The target is a LysR substrate-binding domain-containing protein from an unclassified Bradyrhizobium.

Target sequence: MDLRISATMHHVDFAREEVDLAVRHGDGNWPGLDAVRLCPERLFAVCSPKLLSGRRRISGVADVLKFPLIHLDSRSDWANWLRGVGIDDAAVTHGPVLNRASMVIDAAINGQGIALARTTLAAWDLINGRLALAFPESSPVSKTYWIVCPKATASLPKIATFRDWLLAEASNDLRQLKSLAATK

Starting minibinder: MSDDDGTILIRIELVNGKLLVSIYPVSDSDELFYQALLKSLKRIAKKNGIKLEIEEIEEEEEEE

Structure prediction before any mutation:
């Protein structure tokens, strides 16, 4: 078995580490690397389906303010999201602030409020019905996951084939999510 | 949303028909995405008749 120790992989040296590819979160601008976007990212308002059942209805985007808003790290993501959909961000003054994305997703699944979640973090729970879109609107984000490799090796058959397989799987997942946003 | 520049390393090795993937998530968000990526890798391996082997890389403790 070929085991590699990656203690310093935050700053990958592809030549020294014999790494073929990396998947990196960022804006896609790494000098000397070929970067292909794995998937677009958007920020969705998500919650437990049970939060939306019964007498609790969301008829317009402003209704999201009737619920506890779950924040990751700060209140700024909700403020930016609301501004992007035309709502005054000054109204976002409360709701728990958590410091781990997994806690935010779990809190939303457990019906504790509405969370903002990046596509890549919520996709599986949305597809499986543990989460629902609280509202179909989403906002753009500047960062996503990219498939990166040295420009010199990007055209090697094993690398190009594997990259194409990853892109195809990501495209299939995105198609399922678009279907959910359009009809449910 | 955090401005997290996490890295997941992939080494492609077709030795004895195995796909070797070395994963080193940097953050909690990368860990969540890694679980979704793992599902995609399993589908890729199944569709193409490839044996998937995942290496979870552990750091060695430095002694001084």
């Amino acid at each position: 078995m070929d085991l590699r120790i990656s203690a310093t992989m935050h700053h990958v040296d592809f030549a020294r580490e014999e790494v073929d590819l990396a998947v990196r979160h960022g804006d896609g601008n790494w000098p000397g690397l070929d970067a292909v976007r794995l998937c677009p990212e958007r920020l969705f308002a998500v919650c437990s389906p049970k939060l939306l059942s019964g007498r609790r209805r969301i008829s317009g985007v402003a209704d999201v303010l009737k619920f506890p808003l779950i924040h990751l790290d700060s209140r700024s993501d909700w403020a930016n999201w609301l501004r992007g959909v035309g709502i005054d961000d000054a109204a976002v003054t409360h709701g728990p602030v958590l410091n781990r994305a997994s806690m935010v997703i779990d809190a939303a699944i457990n019906g504790q409020g509405i969370a903002l979640a990046r596509t890549t973090l919520a996709a599986w729970d949305l597809i499986n019905g543990r989460l629902a879109l609280a509202f179909p609107e989403s906002s753009p984000v500047s960062k996503t996951y990219w498939i990166v490799c040295p420009k010199a090796t990007a055209s090697l058959p094993k690398i190009a084939t594997f990259r194409d397989w990853l892109l195809a799987e990501a495209s299939n997942d995105l198609r399922q999510l678009k279907s959910l946003a359009a009809t449910k | 949303m955090s401005d997290d520049d996490g890295t997941i390393l992939i080494r492609i090795e077709l030795v004895n028909g195995k796909l070797l993937v070395s994963i080193y998530p940097v953050s909690d968000s990368d860990e969540l995405f890694y679980q979704a990526l793992l599902k995609s890798l399993k589908r890729i391996a199944k569709k193409n008749g490839i044996k998937l082997e995942i290496e979870e890389i552990e750091e060695e403790e430095e002694e001084e």

Every structure and binding change here is a computer model's prediction, not a measurement.

## Position 24

Problem: What does swapping the binder's loop residue Tyr24 to Asn do?

Solution: Predicted binding stays about the same. Tyr24 rests against target Met9, while the smaller Asn only grazes target Ala7 and Thr8, so the ring seems dispensable here. The starting design remains the reference, the best design so far.

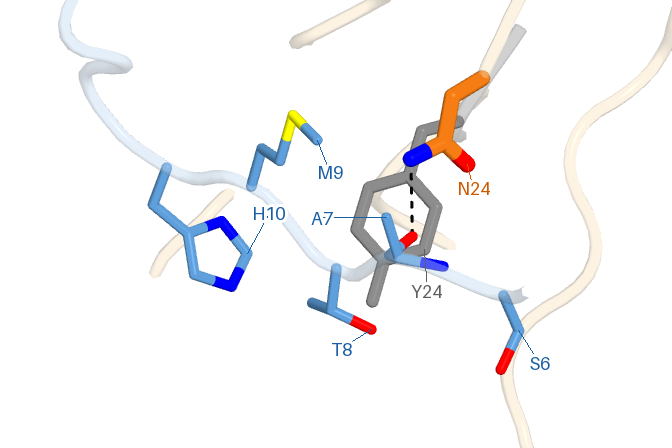
Binder Tyr24 to Asn near target Ala7, Thr8 and Met9, with the old side chain gray, the new one orange and target residues blue. Each close-up shows one of several predicted models, with close polar atoms joined by dashes; the text goes by what most predictions agree on, which may be fewer bonds.

## Position 5

Problem: How does Asp5 to Gln, in the binder's opening loop, fare?

Solution: This variant is expected to bind much like the reference and is not kept. Neutral Gln gives up Asp5's salt bridge with target Lys143 and just brushes target His25. The binder also shifts, losing hydrogen bonds to target Ser102 and Arg118 at little apparent cost.

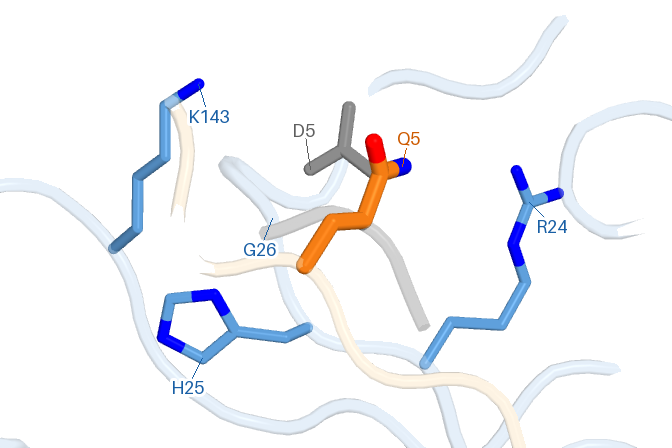
Binder Asp5 to Gln beside target His25 and Lys143.

## Position 6

Problem: What about Gly6 to Asn in the binder's first strand?

Solution: Predicted binding hardly moves, and Gly stays. Although the binder shifts, both residues hydrogen-bond to target His25 backbone to backbone, which needs no particular side chain.

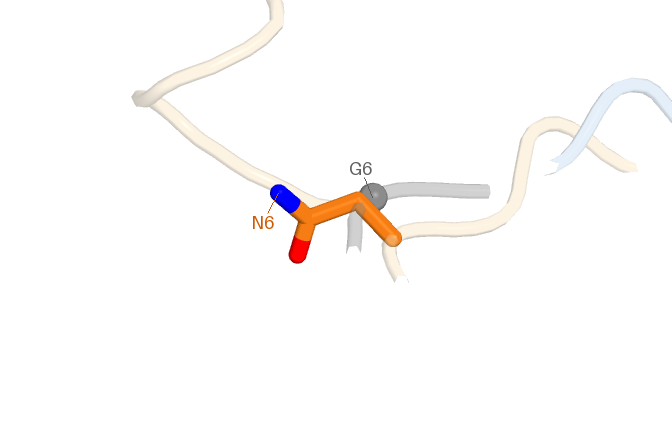
Binder Gly6 to Asn, with no target residue near enough to draw.

## Position 36

Problem: What follows from Ala36 to Trp in the binder's helix?

Solution: The variant is predicted to bind better and becomes the reference. Ala makes no lasting contact, whereas Trp lies against target Leu38, Glu169 and Ala170 and hydrogen-bonds to target Asp173. The binder resettles and other contacts change, but the likely gain is a broad ring filling unused space while offering its NH to an acid.

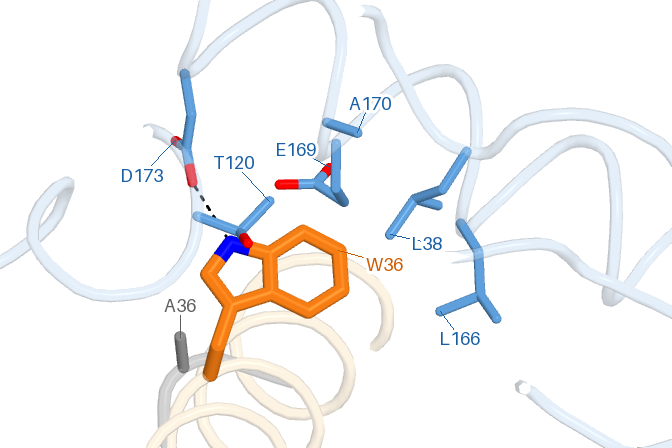
Binder Ala36 to Trp among target Leu38, Glu169, Ala170 and Asp173.

## Positions 4 and 43

Problem: How does the binder take Asp4 to Val in its opening loop together with Arg43 to Val in its helix?

Solution: No real change in binding is predicted, so neither swap is kept. Position 4 has no consistent target contact either way. Val43 still touches target Glu169 but cannot form Arg's salt bridges to that residue and target Asp173. Those bridges may matter little, or contacts gained with target Tyr145 and Ile105 may compensate.

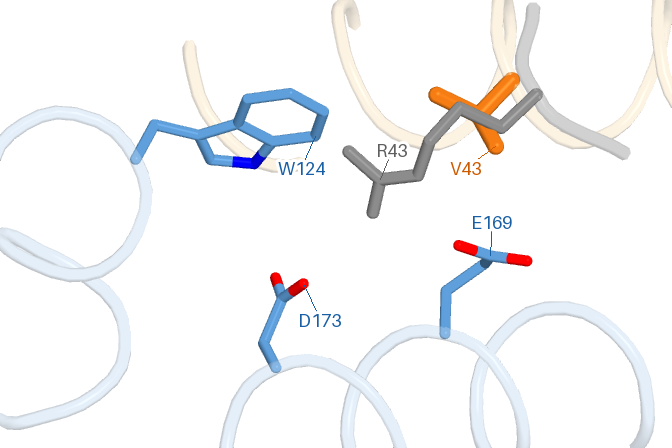
Binder Arg43 to Val near target Glu169 and Asp173.

## Positions 24 and 33

Problem: What if the binder's Tyr24 goes to Asp and its helix residue Phe33 to Leu?

Solution: Expected binding is level with the reference, which stands. Asp24 loses Tyr's contacts with target Thr8 and Val12. Leu33 holds on to target Val23 and Tyr145 but no longer reaches target Leu38 and Leu121. A smaller hydrophobic residue seems tolerable, though a new salt bridge from binder Asp28 to target Arg100 could mask a loss.

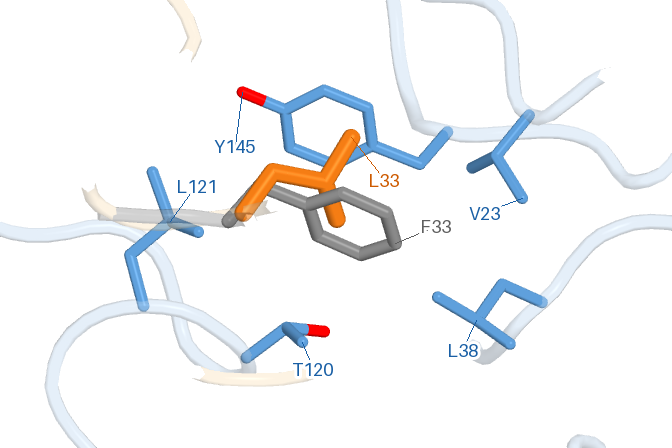
Binder Phe33 to Leu among target Val23, Leu38, Leu121 and Tyr145.

## Position 20

Problem: What comes of Leu20 to Lys in the binder's second strand?

Solution: This variant is expected to be a stronger binder and takes over as the reference. Leu20 leans on target Arg4, yet Lys makes no persistent contact, so the benefit is probably indirect. The binder shifts, its Thr7 hydrogen-bonding to target Arg24, its Tyr24 to the backbone of target Glu17, and its Arg11 pairing with target Glu18. Repulsion between Lys20 and target Arg4 might encourage the move.

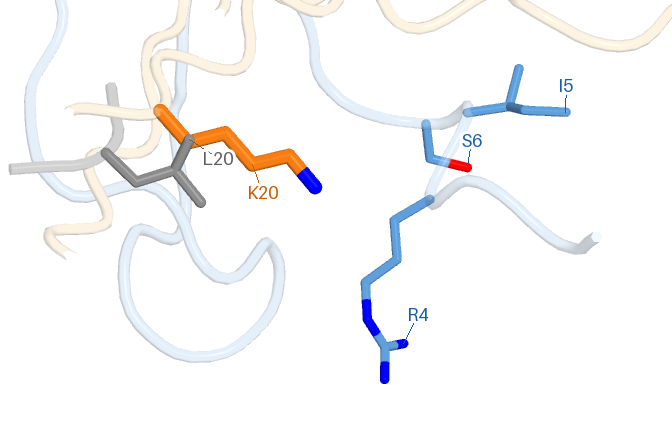
Binder Leu20 to Lys near target Arg4, Ile5 and Ser6.

## Position 36 again

Problem: How does the binder's Trp36 to Leu compare?

Solution: Leu is predicted to bind worse, so Trp stays. The binder shifts, and Leu settles against target Leu121 and Trp124, giving up target Leu38, Glu169 and Ala170 and the hydrogen bond to target Asp173. Hydrophobic character alone apparently cannot replace Trp's reach and polar NH.

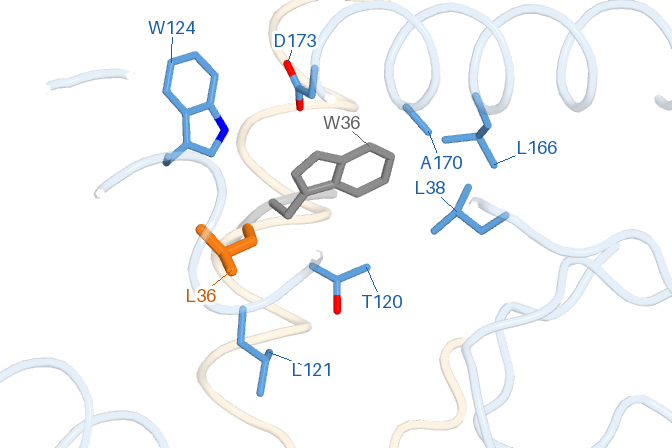
Binder Trp36 to Leu among target Leu38, Leu121, Trp124 and Asp173.

## Position 39

Problem: Does Lys39 to Arg in the binder's helix make a difference?

Solution: Predicted binding is essentially unchanged, and the reference keeps Lys. Both long, positive side chains lie against target Trp124, whose aromatic face can suit either.

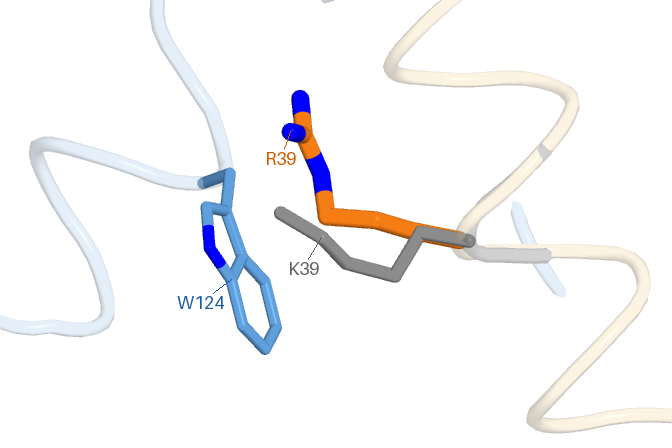
Binder Lys39 to Arg beside target Trp124.

## Positions 9 and 39

Problem: What happens with Leu9 to Pro in the binder's first strand, alongside Lys39 to Arg?

Solution: The pair is predicted to bind better, and both swaps enter the reference. Arg39 keeps the contact with target Trp124, while Pro9 retains target Val19 and trades target Val12 for Met9. Since Arg39 alone changed little, the gain probably comes from Pro or from the combination. Proline often disrupts strands, but here binder Ile8 and Ile10 supply the neighboring backbone bonds to the target, and a rigid ring between them may steady the chain.

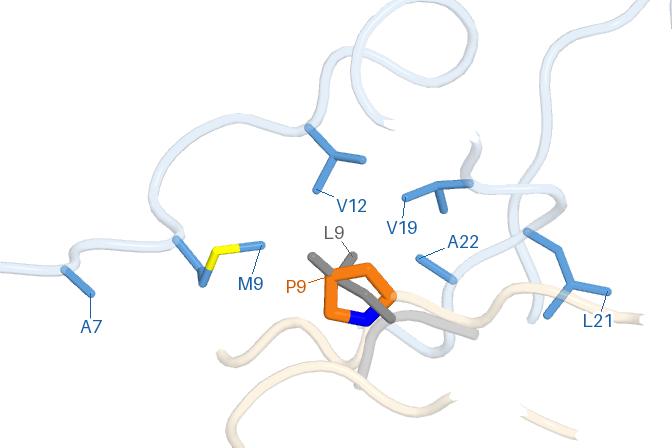
Binder Leu9 to Pro near target Met9, Val12 and Val19.

## Position 7

Problem: Where does Thr7 to Asp, in the binder's first strand, lead?

Solution: The result is expected to be a weaker binder and is set aside. Asp turns Thr's hydrogen bond with target Arg24 into a salt bridge, touches target His11, Val12 and Ala22, and hydrogen-bonds to that valine's backbone. However, binder Gly6 loses its backbone bond to target His25. Strand pairing may outweigh the extra contacts, and Asp generally suits strands less well than Thr.

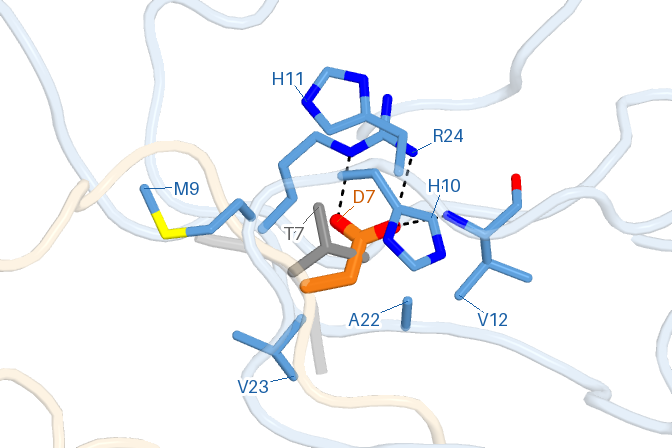
Binder Thr7 to Asp near target His11, Val12, Ala22 and Arg24.

## Position 41

Problem: What is the effect of Leu41 to Tyr in the binder's helix?

Solution: Predicted binding is far worse, and Leu remains. Tyr keeps Leu's contact with target Phe162 and adds target Leu166, but the binder shifts. The contacts alone do not explain the drop; a bulky ring with a hydroxyl may fit this hydrophobic patch poorly.

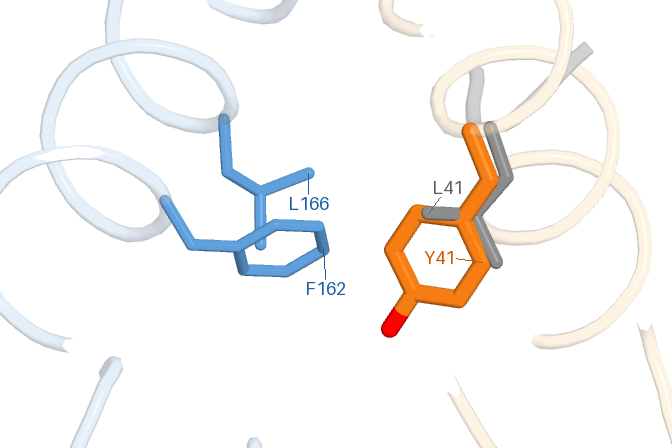
Binder Leu41 to Tyr beside target Phe162 and Leu166.

## Another swap at position 36

Problem: How does the binder fare with Trp36 to Ser?

Solution: This variant is expected to be a much weaker binder, so Trp is retained. Ser merely skims target Thr120, losing Trp's packing against target Leu38, Glu169 and Ala170 and its bond to target Asp173. The binder shifts too. Together with Ala and Leu, this suggests that the site needs a large side chain.

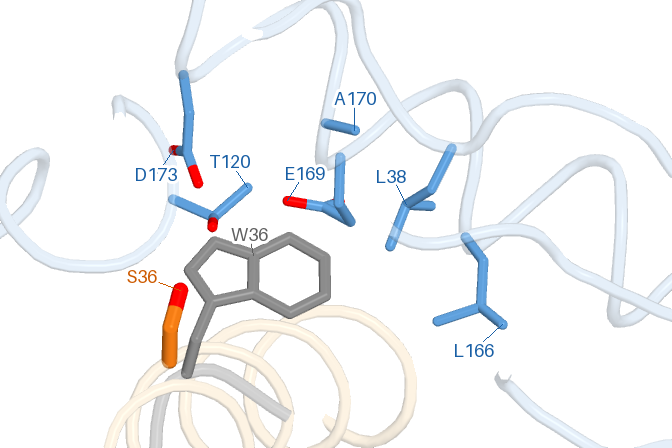
Binder Trp36 to Ser among target Leu38, Thr120, Glu169 and Asp173.

## Positions 40 and 64

Problem: What about Ser40 to Leu in the binder's helix, with Glu64 to Gln at its tail?

Solution: Together they are predicted to bind worse, and both are dropped. Leu40 extends Ser's contact with target Glu169 to target Leu166 and Ala170, while Gln64 brushes target Met1, where Glu had no stable contact. The binder shifts, and its Trp36 loses target Leu38 and Glu169. Leu may crowd the tryptophan one turn away, though neither swap was tried alone.

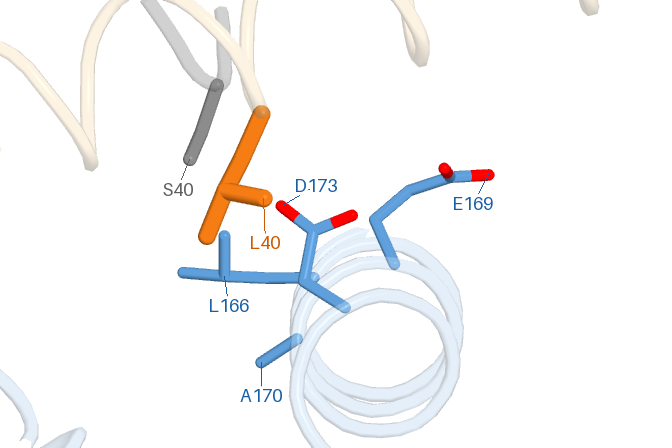
Binder Ser40 to Leu near target Leu166, Glu169 and Ala170.

## Positions 6 and 22

Problem: What does Gly6 to Asn do when paired with Ser22 to Glu in the binder's second strand?

Solution: A weaker binder is expected, and the reference holds. Position 22 has no regular target contact as either residue. This time Asn6 loses the backbone bond to target His25, and binder Asp5 loses its salt bridge to target Lys143. Frayed strand pairing is a plausible cause, but Asn6 was tolerated in the starting design, so neither swap can be singled out.

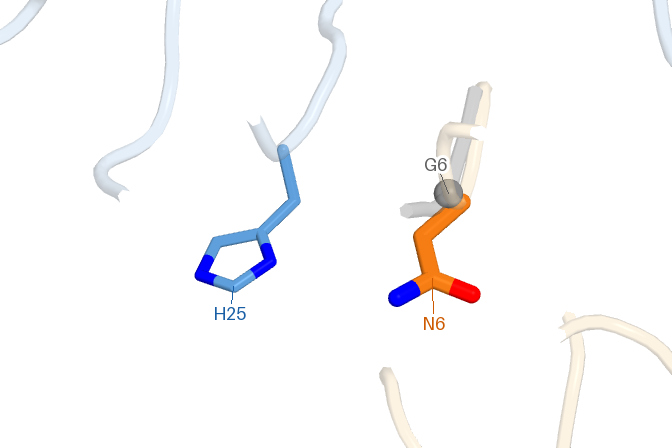
Binder Gly6 to Asn beside target His25.

## What this target wants

The best design overall carries Leu9 to Pro, Leu20 to Lys, Ala36 to Trp and Lys39 to Arg. It is predicted to bind far better than the start, with a confidently modelled interface.

Final sequence: MSDDDGTIPIRIELVNGKLKVSIYPVSDSDELFYQWLLRSLKRIAKKNGIKLEIEEIEEEEEEE

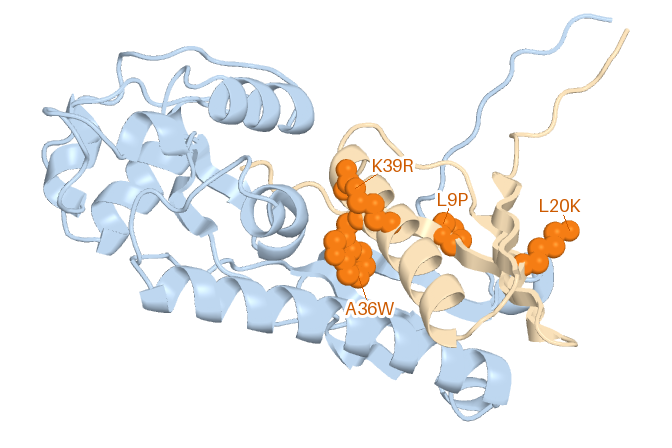
The final complex, with the target pale blue, the binder pale orange and the side chains that differ from the start as orange spheres.

The predictions favor a binder strand whose Gly6, Ile8, Ile10 and Ile12 form backbone bonds along target Asp20 to His25. They favor Thr over Asp at binder position 7, compact Pro at 9 (tested with Arg39), and Lys over Leu at 20, probably for its effect on how the binder sits.

On the binder's helix, the clearest preference is Trp36, spanning target Leu38, Thr120, Glu169 and Ala170 and bonding to target Asp173. Binder Phe33, Leu41 and Ile44 add hydrophobic packing, while either Lys or Arg serves at 39. Binder Tyr24 and the salt bridges from binder Asp5 and Arg43 looked more negotiable when tested.

The predictions argue against shrinking binder Trp36, putting Tyr at 41 and, less certainly, enlarging Ser40 or disturbing the backbone bond to target His25. Extra contacts are not expected to help when they unsettle the strand or the tryptophan.